A binder for this site had to reconcile two kinds of chemistry: β-strands that mix nonpolar side chains with basic ones, and adjoining loops rich in polar and charged groups. The target was the single-stranded DNA-binding protein of Granulicatella sp. zg-ZJ, or possibly one domain of it, and the binder was an 85-residue helical minibinder. All structures and effects reported here came from computation, and none was measured experimentally.

Target sequence: MNCVNITGYLTKELSLKILENGTKVLNIRLANNQSKKNTSGEYEVCFFNMVAYNQIAENMCQHLKKGDRIGVTGKLISEQYRDKENRECEITKITIQHVDYLM

Starting binder: MSPEEVADRFARLLKKDEDRAKAFLFRNLLGLNSERQLEILRRVARKGRKANPEGAVRILERALRQGMFDKKDEKKVREIIKLAQ

Predicted complex (target, then binder):
């Protein structure tokens, strides 16, 4: 099972990218205000990188802006890439499967 | 909360507990557009300098590193950090 359910706020303006093969891609960074207090008695803010594709990405760009709150259902993915020095790197992202437009 | 109220509480928390001040500030930057965030940050930097300039700078630098801002605003945030120095 690979399922993530997170609510949070968009931290940045949405910028839709179109790949050479026509795939539409939206990368976002979501700020989640944790529901439980940490050891210092404060609610932590955590940040998650997410990606949406095609129709979901387009719909998000049409309806959302920086600061809007959304609910996300998705899955964890592990992406490999090479940096400027050709070193293998790995990043964990959330692939968005469904968006709840909370405002 | 108004930007002034956020800055006042931030400064009071910063005198006592830097982690609490950070968590408070980060929560109050959520759900805002860039203009409102920058307005809060300017007041936070000025009040933070009076309370604990090194702590204020650490927290603001952390906000920048956490990716809370659009790339186009990062220069403005760095200039605001200088207000806390």
């Amino acid at each position: 099972m690979n399922c993530v359910n997170i609510t949070g706020y968009l931290t940045k303006e949405l910028s839709l990218k179109i790949l050479e093969n026509g795939t539409k891609v939206l990368n976002i960074r979501l700020a989640n205000n944790q529901s439980k207090k940490n050891t210092s008695g404060e609610y932590e803010v955590c940040f998650f990188n997410m990606v949406a594709y095609n129709q979901i990405a387009e719909n998000m760009c049409q309806h959302l802006k920086k600061g809007d709150r959304i609910g996300v259902t998705g899955k964890l993915i592990s992406e490999q890439y090479r940096d400027k020095e050709n070193r293998e790197c790995e990043i964990t992202k959330i692939t968005i499967q469904h968006v709840d437009y909370l405002m | 909360m108004s930007p002034e109220e956020v800055a006042d509480r931030f400064a009071r928390l910063l005198k006592k507990d830097e982690d609490r001040a950070k968590a408070f500030l980060f929560r109050n930057l959520l759900g805002l557009n860039s203009e409102r965030q920058l307005e809060i940050l300017r007041r936070v930097a000025r009040k933070g300098r009076k309370a604990n300039p090194e702590g204020a700078v650490r927290i603001l630098e952390r906000a920048l590193r956490q990716g809370m801002f659009d790339k186009k605003d990062e220069k403005k945030v760095r200039e605001i950090i200088k207000l806390a120095q």

In the starting model, binder helix 2 ran along a target loop that included Glu42, while helix 3 reached the target's Lys66. Binder loops and helix 4 met the target's strands and its Lys12 and Glu13. Each mutant was built from the current lead, initially this design, and compared with it. Mutations always refer to the binder.

The first mutant combined Gln37 to Ser with Asp70 to Arg, which sharply reduced predicted binding. Gln37, in helix 3, had hydrogen-bonded to the target's Lys66, and loop residue Asp70 had formed a salt bridge with the same lysine. No reliable complex emerged. Serine may have been too short to reach the lysine, and arginine may have repelled it.

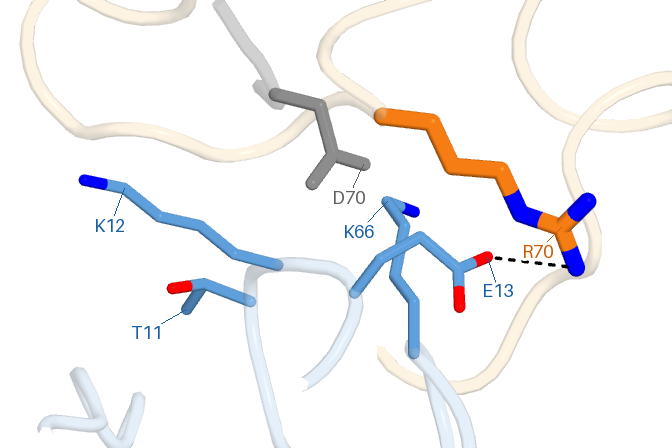
Asp70 to Arg is shown with the old side chain in gray, the new one in orange, and target Thr11, Lys12, Glu13 and Lys66 in blue. Here and below, any dashes link polar atoms that lie close in one sampled model; the description keeps to bonds found in a majority of the models.

Asp19 to Ile with Arg20 to Gln was a predicted loss for binding. In helix 2, Asp19 had only grazed target Ser40, whereas Arg20 had hydrogen-bonded to that residue's backbone and paired with target Glu42. Neither replacement kept a consistent contact. A new salt bridge from binder Lys22 to target Glu44 apparently could not make up for the lost arginine.

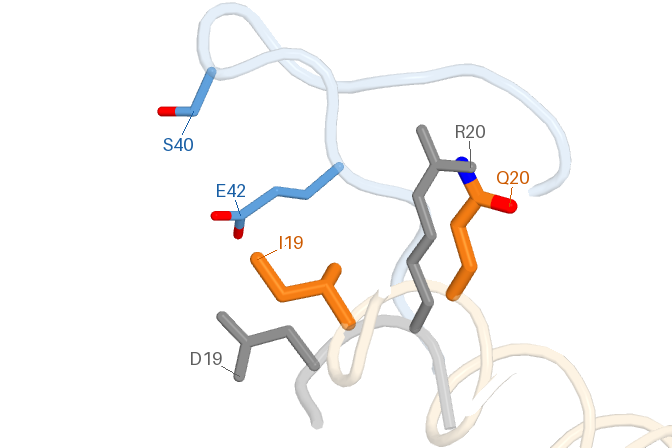
Arg20 to Gln and Asp19 to Ile are shown near target Ser40 and Glu42.

Given Arg27 to Ala and Asp73 to Leu, the binder was expected to bind far worse. From helix 2, Arg27 had rested against target Asn33, formed a salt bridge with Glu42 and hydrogen-bonded to the Tyr43 backbone. Asp73, in helix 5, had no regular partner. The mutant could not be placed with confidence, plausibly because alanine has no polar side chain to offer these groups.

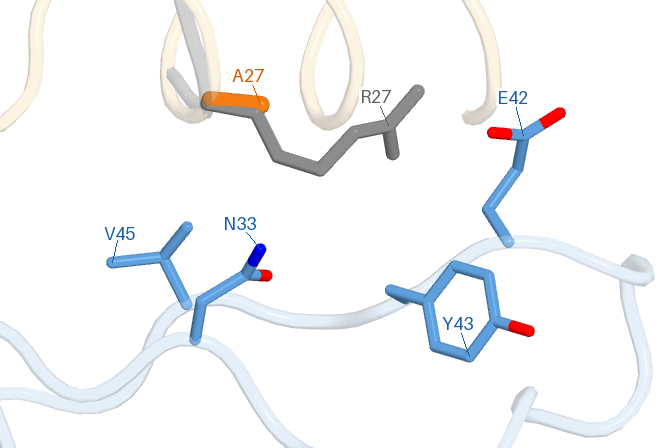
Arg27 to Ala, laid onto the earlier design's pose, is shown with target Asn33, Glu42, Tyr43 and Val45.

Leu32 to Gln with Phe69 to Leu rendered the binder much less potent in the prediction. Both loop positions made only glancing contacts before and after. Nearby, however, binder Asp70 lost its salt bridge to target Lys66, which paired with binder Asp73 instead. The original hydrophobic residues may have supported the binder's loops, although the contacts did not establish this.

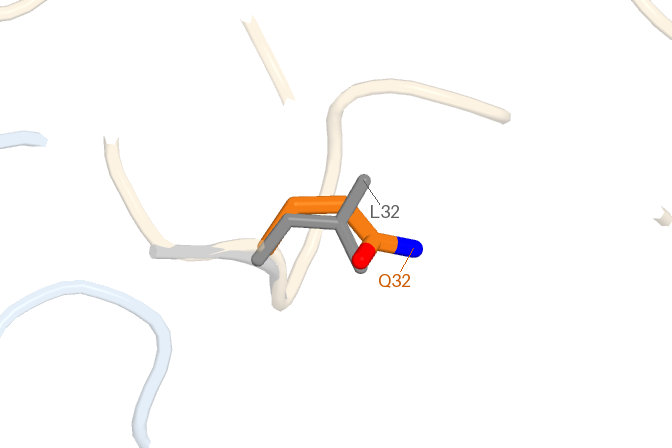
Leu32 to Gln is shown, with no target residue close enough to be drawn.

Modelling suggested that Gln37 to Glu with Phe69 to Arg severely hindered recognition of the target. Gln37 had bonded to target Lys66, Phe69 had brushed target Thr11, Lys12 and Lys66, and the mutant had no credible bound arrangement. Glutamate could in principle pair with lysine, but any such benefit may have been outweighed by placing arginine near two target lysines.

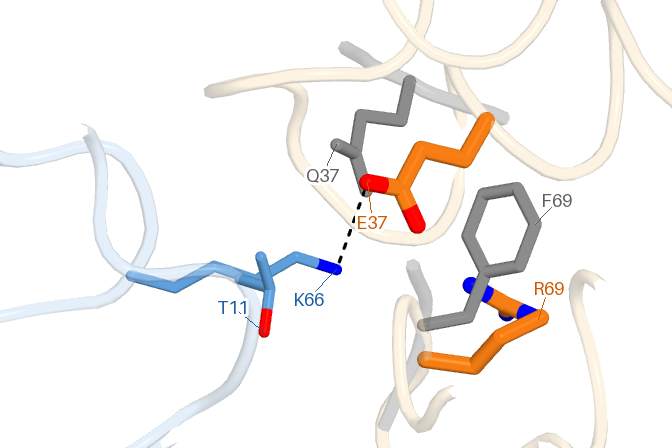
Phe69 to Arg and Gln37 to Glu are shown with target Thr11 and Lys66.

The computed effect of Arg20 to Ala with Lys72 to Ile was a large drop in binding. Lys72, in helix 5, had made no lasting contact, while Arg20 had engaged target Ser40 and Glu42. The binder's position became uncertain, and removal of the arginine's charge and hydrogen-bond donors was the likelier cause.

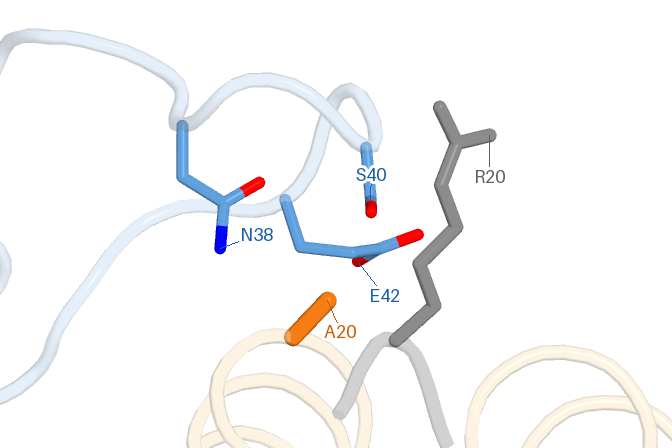
Arg20 to Ala is shown with target Asn38, Ser40 and Glu42.

Phe26 to Val with Arg27 to Asn was a predicted gain for binding. In helix 2, valine kept phenylalanine's contact with target Val45. Asn27 gave up the salt bridge to target Glu42, but retained the hydrogen bond to the Tyr43 backbone and added one to Asn33. Hydrogen bonds also appeared from binder Asp17 to target Ser40 and from the binder's Gly67 backbone to target Arg29. The smaller side chains may have let the helix seat better, though their contributions were not separated. This mutant became the current lead.

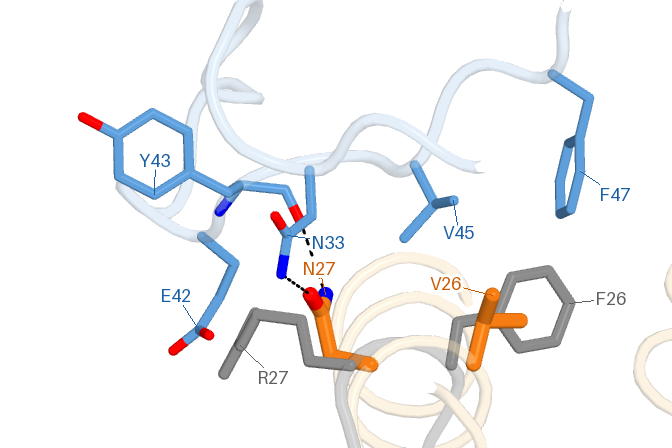
Arg27 to Asn and Phe26 to Val are shown with target Asn33, Glu42, Tyr43, Val45 and Phe47.

With Arg20 to Lys and Gln66 to Ile, the binder was expected to bind worse. In helix 4, Ile66 preserved glutamine's backbone hydrogen bond to target Arg29 and its contact with target Phe47. Lys20 still touched target Ser40 but lost the salt bridge to Glu42. Positive charge alone therefore seemed insufficient, perhaps because lysine lacks arginine's reach and broad guanidinium group.

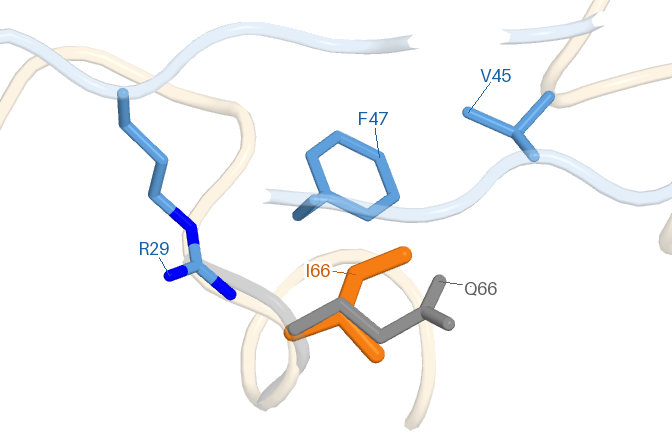
Gln66 to Ile is shown with target Arg29, Val45 and Phe47.

Gly31 to Gln with Leu32 to Asp left the binder far less potent by prediction. These loop residues had lain lightly against the target, Gly31 near its Tyr9 and Gly67, and Leu32 near its Lys66 and Gly67. No dependable complex was obtained. The loop may have needed glycine's flexibility or leucine's hydrophobicity, but such faint contacts could not settle the question.

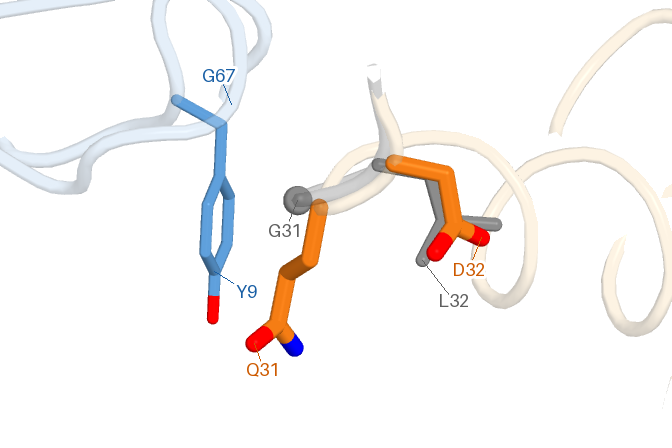
Gly31 to Gln and Leu32 to Asp are shown with target Tyr9 and Gly67.

The model indicated that Val26 to Ile with Asp70 to Ile greatly impaired recognition. Val26 had lain against target Val45, and Asp70 had bonded to the target's Glu13 backbone and Lys66. The binding mode could no longer be resolved. Since position 26 had already accommodated phenylalanine, the lost carboxylate seemed the more probable cause, even though it had sat close to the like charge of target Glu13.

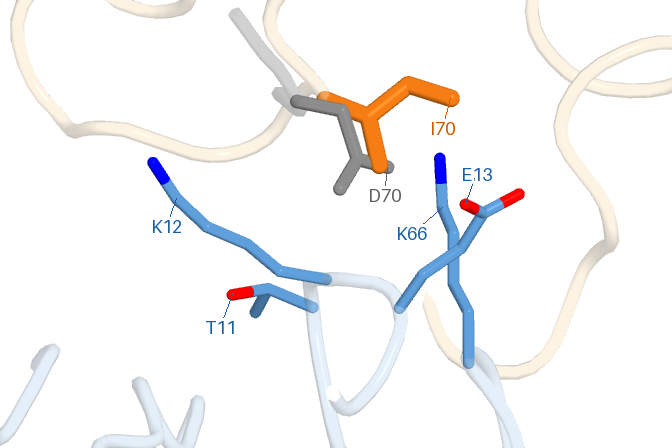
Asp70 to Ile is shown with target Thr11, Lys12, Glu13 and Lys66.

Arg20 to Leu with Phe69 to Ile substantially reduced computed binding. Leu20 rested on target Asn38 and Ser40 but could not replace the salt bridge to Glu42, and Ile69 remained peripheral, as phenylalanine had been. Binder Leu30 also lost contact with target Asn33 and Val45, and binder Asp17 lost its bond to target Ser40, suggesting a wider shift in the fit.

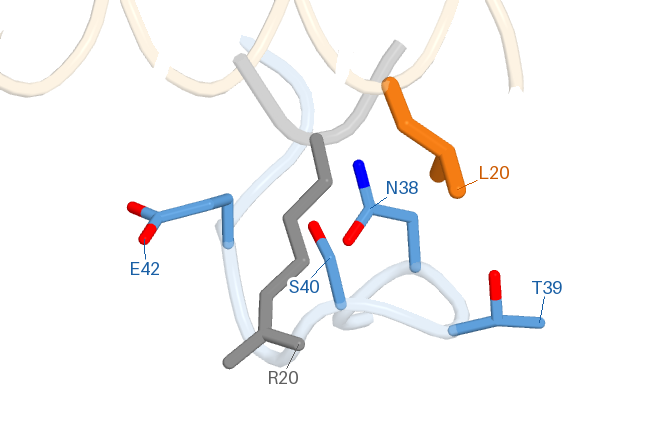
Arg20 to Leu is shown with target Asn38, Thr39, Ser40 and Glu42.

Asn27 to Ile with Gln37 to Tyr was a large predicted loss. Asn27 had hydrogen-bonded to target Asn33 and the Tyr43 backbone, and Gln37 to target Lys66. No trustworthy placement was found. Isoleucine's side chain cannot form hydrogen bonds and tyrosine is bulkier and stiffer than glutamine, so either could have been responsible.

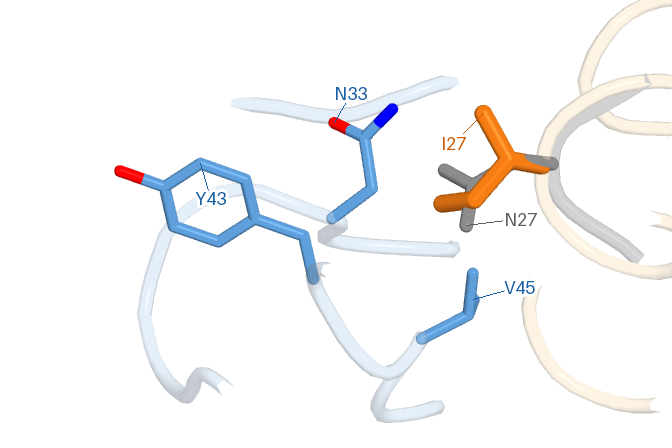
Asn27 to Ile, laid onto the earlier design's pose, is shown with target Asn33, Tyr43 and Val45.

A binder carrying Arg20 to Ala and Gln37 to Ala was expected to bind much worse. The mutations removed the groups that had engaged target Glu42 and Lys66, respectively, and the complex was left ill-defined. This was consistent with a need for polar anchors at the site's charged margins, without showing which mattered more.

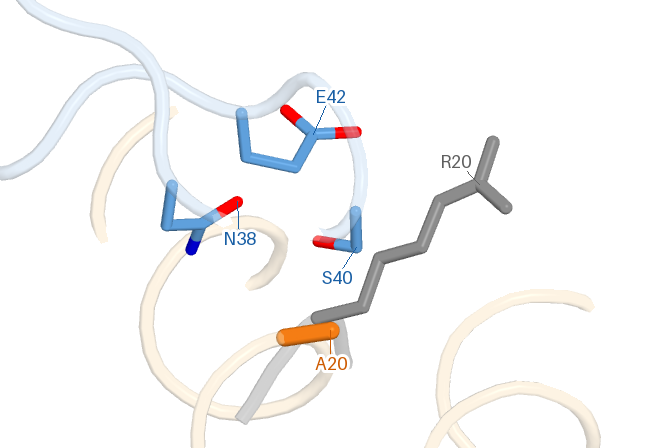
Arg20 to Ala is shown with target Asn38, Ser40 and Glu42.

Leu30 to Thr with Gln37 to Arg made the modelled binder far less potent. Loop residue Leu30 had nestled against target Tyr9, Asn33 and Val45, and Gln37 had bonded to target Lys66. The mutant gave no convincing complex. Threonine probably covered the largely nonpolar patch poorly, while arginine would have brought a like charge toward the lysine.

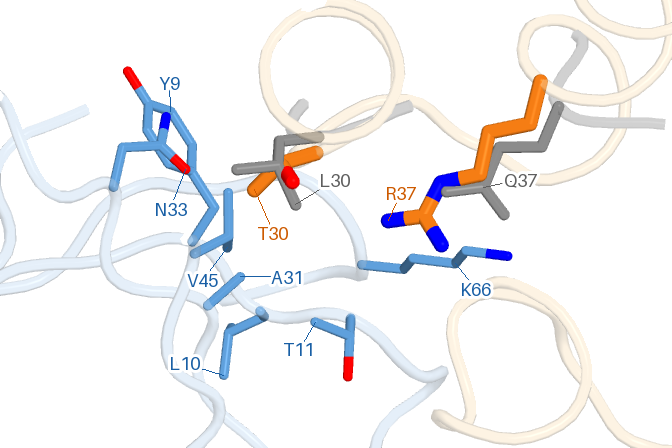
Leu30 to Thr and Gln37 to Arg are shown with target residues including Tyr9, Asn33, Val45 and Lys66.

Modelling suggested that Ala23 to Thr with Arg65 to Lys enhanced recognition. Ala23, in helix 2, had only skimmed the target loop, whereas Thr23 hydrogen-bonded to its Asn38. Position 65, in helix 4, had no persistent contact with either side chain, but binder Lys72 gained a salt bridge to target Glu13. The new hydroxyl was a plausible, though not isolated, source of the gain. Both mutations were carried into the current lead.

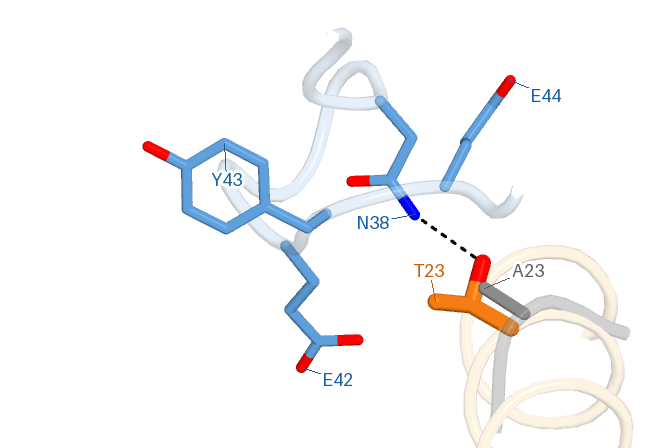
Ala23 to Thr is shown with target Asn38, Glu42, Tyr43 and Glu44.

Asp19 to Lys with Thr23 to Asn left predicted binding essentially as it was. Asn23 traded the bond to target Asn38 for one to the Tyr43 backbone and lay against Glu44, while Lys19 lost aspartate's marginal contacts. Binder Arg20 no longer rested on target Ser40 and Glu42, and binder Lys72 lost its salt bridge. Gains and losses appeared to cancel, and the current lead was kept.

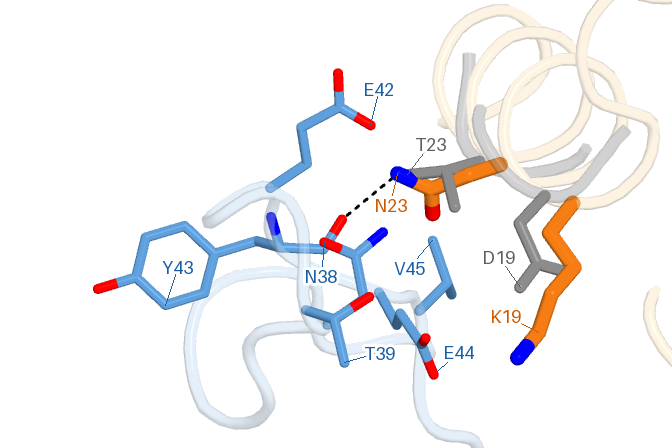
Thr23 to Asn and Asp19 to Lys are shown with target residues including Asn38, Tyr43 and Glu44.

Leu30 to Met with Gln66 to Asn was a major computed loss for binding. Met30 kept leucine's partners and also reached target Ala31, and Asn66 kept glutamine's contacts with target Arg29 and Phe47. The binder's Gly67 backbone did lose its hydrogen bond to target Arg29, but the contacts otherwise offered little explanation for so large a decline.

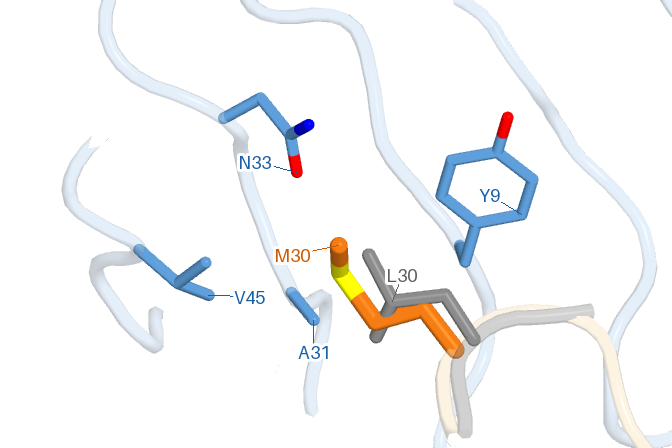
Leu30 to Met is shown with target Tyr9, Ala31, Asn33 and Val45.

Given Thr23 to Asn and Val77 to Ile, the binder was expected to bind better. Asn23 again exchanged target Asn38 for the Tyr43 backbone and Glu44, and binder Arg20 lay less closely on the loop but kept its salt bridge. Position 77, in helix 5, stayed clear of the target. Binder Leu30 now reached target Ala31, binder Met68 met target Thr11, and the binder's Gly67 backbone bonded to target Lys12. Because Asn23 had been neutral alongside Lys19, Ile77 may have helped through internal packing, or Lys19 may have masked a benefit. This mutant became the current lead.

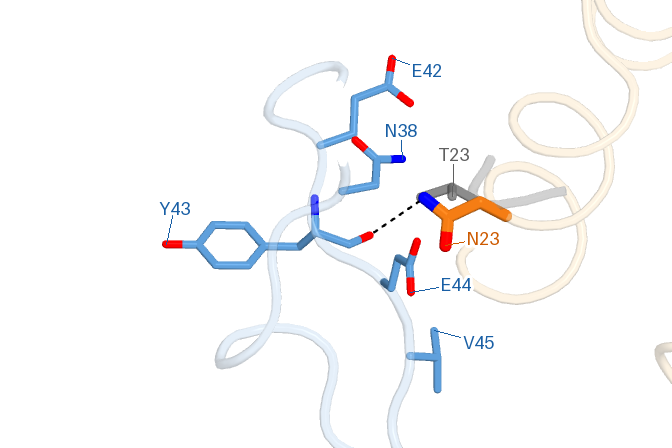
Thr23 to Asn is shown with target Asn38, Glu42, Tyr43, Glu44 and Val45.

That design was the best overall, with a confidently modelled interface and far better predicted binding than the start. It carried Ala23 to Asn, Phe26 to Val, Arg27 to Asn, Arg65 to Lys and Val77 to Ile.

Final binder: MSPEEVADRFARLLKKDEDRAKNFLVNNLLGLNSERQLEILRRVARKGRKANPEGAVRILERALKQGMFDKKDEKKIREIIKLAQ

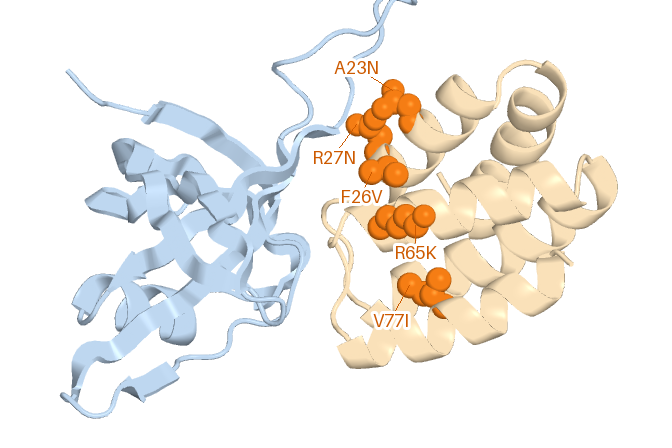
The final complex is shown with the target in pale blue, the binder in pale orange and the side chains that differ from the start as orange spheres.

Although paired mutations left individual assignments tentative, the predictions favored a nonpolar center flanked by well-matched polar groups. At the center, binder Val26 and Leu30 covered target Val45, with Leu30 extending to Tyr9, while binder Gln66 and Met68 met target Phe47 and the binder's backbone bonded to target Arg29. Along the target's Asn33 to Glu44 stretch, the preferred binder residues were arginine at 20, to pair with Glu42, and compact hydrogen-bonding side chains at 23 and 27, with asparagine at both reaching the Tyr43 backbone. Target Lys66 was best served by neutral hydrogen-bond partners, binder Ser34 and Gln37, together with the carboxylates of binder Asp70 and Asp73.

The predictions disfavored alanine or isoleucine at binder position 27 and added positive charge near target Lys66. Every mutant that replaced binder Arg20, Leu30, Gln37, Gln66 or Asp70 fared worse, even when the substitution was conservative. So did those that altered Gly31, Leu32 or Phe69, which suggested preserving these loop residues despite their slight contact with the target.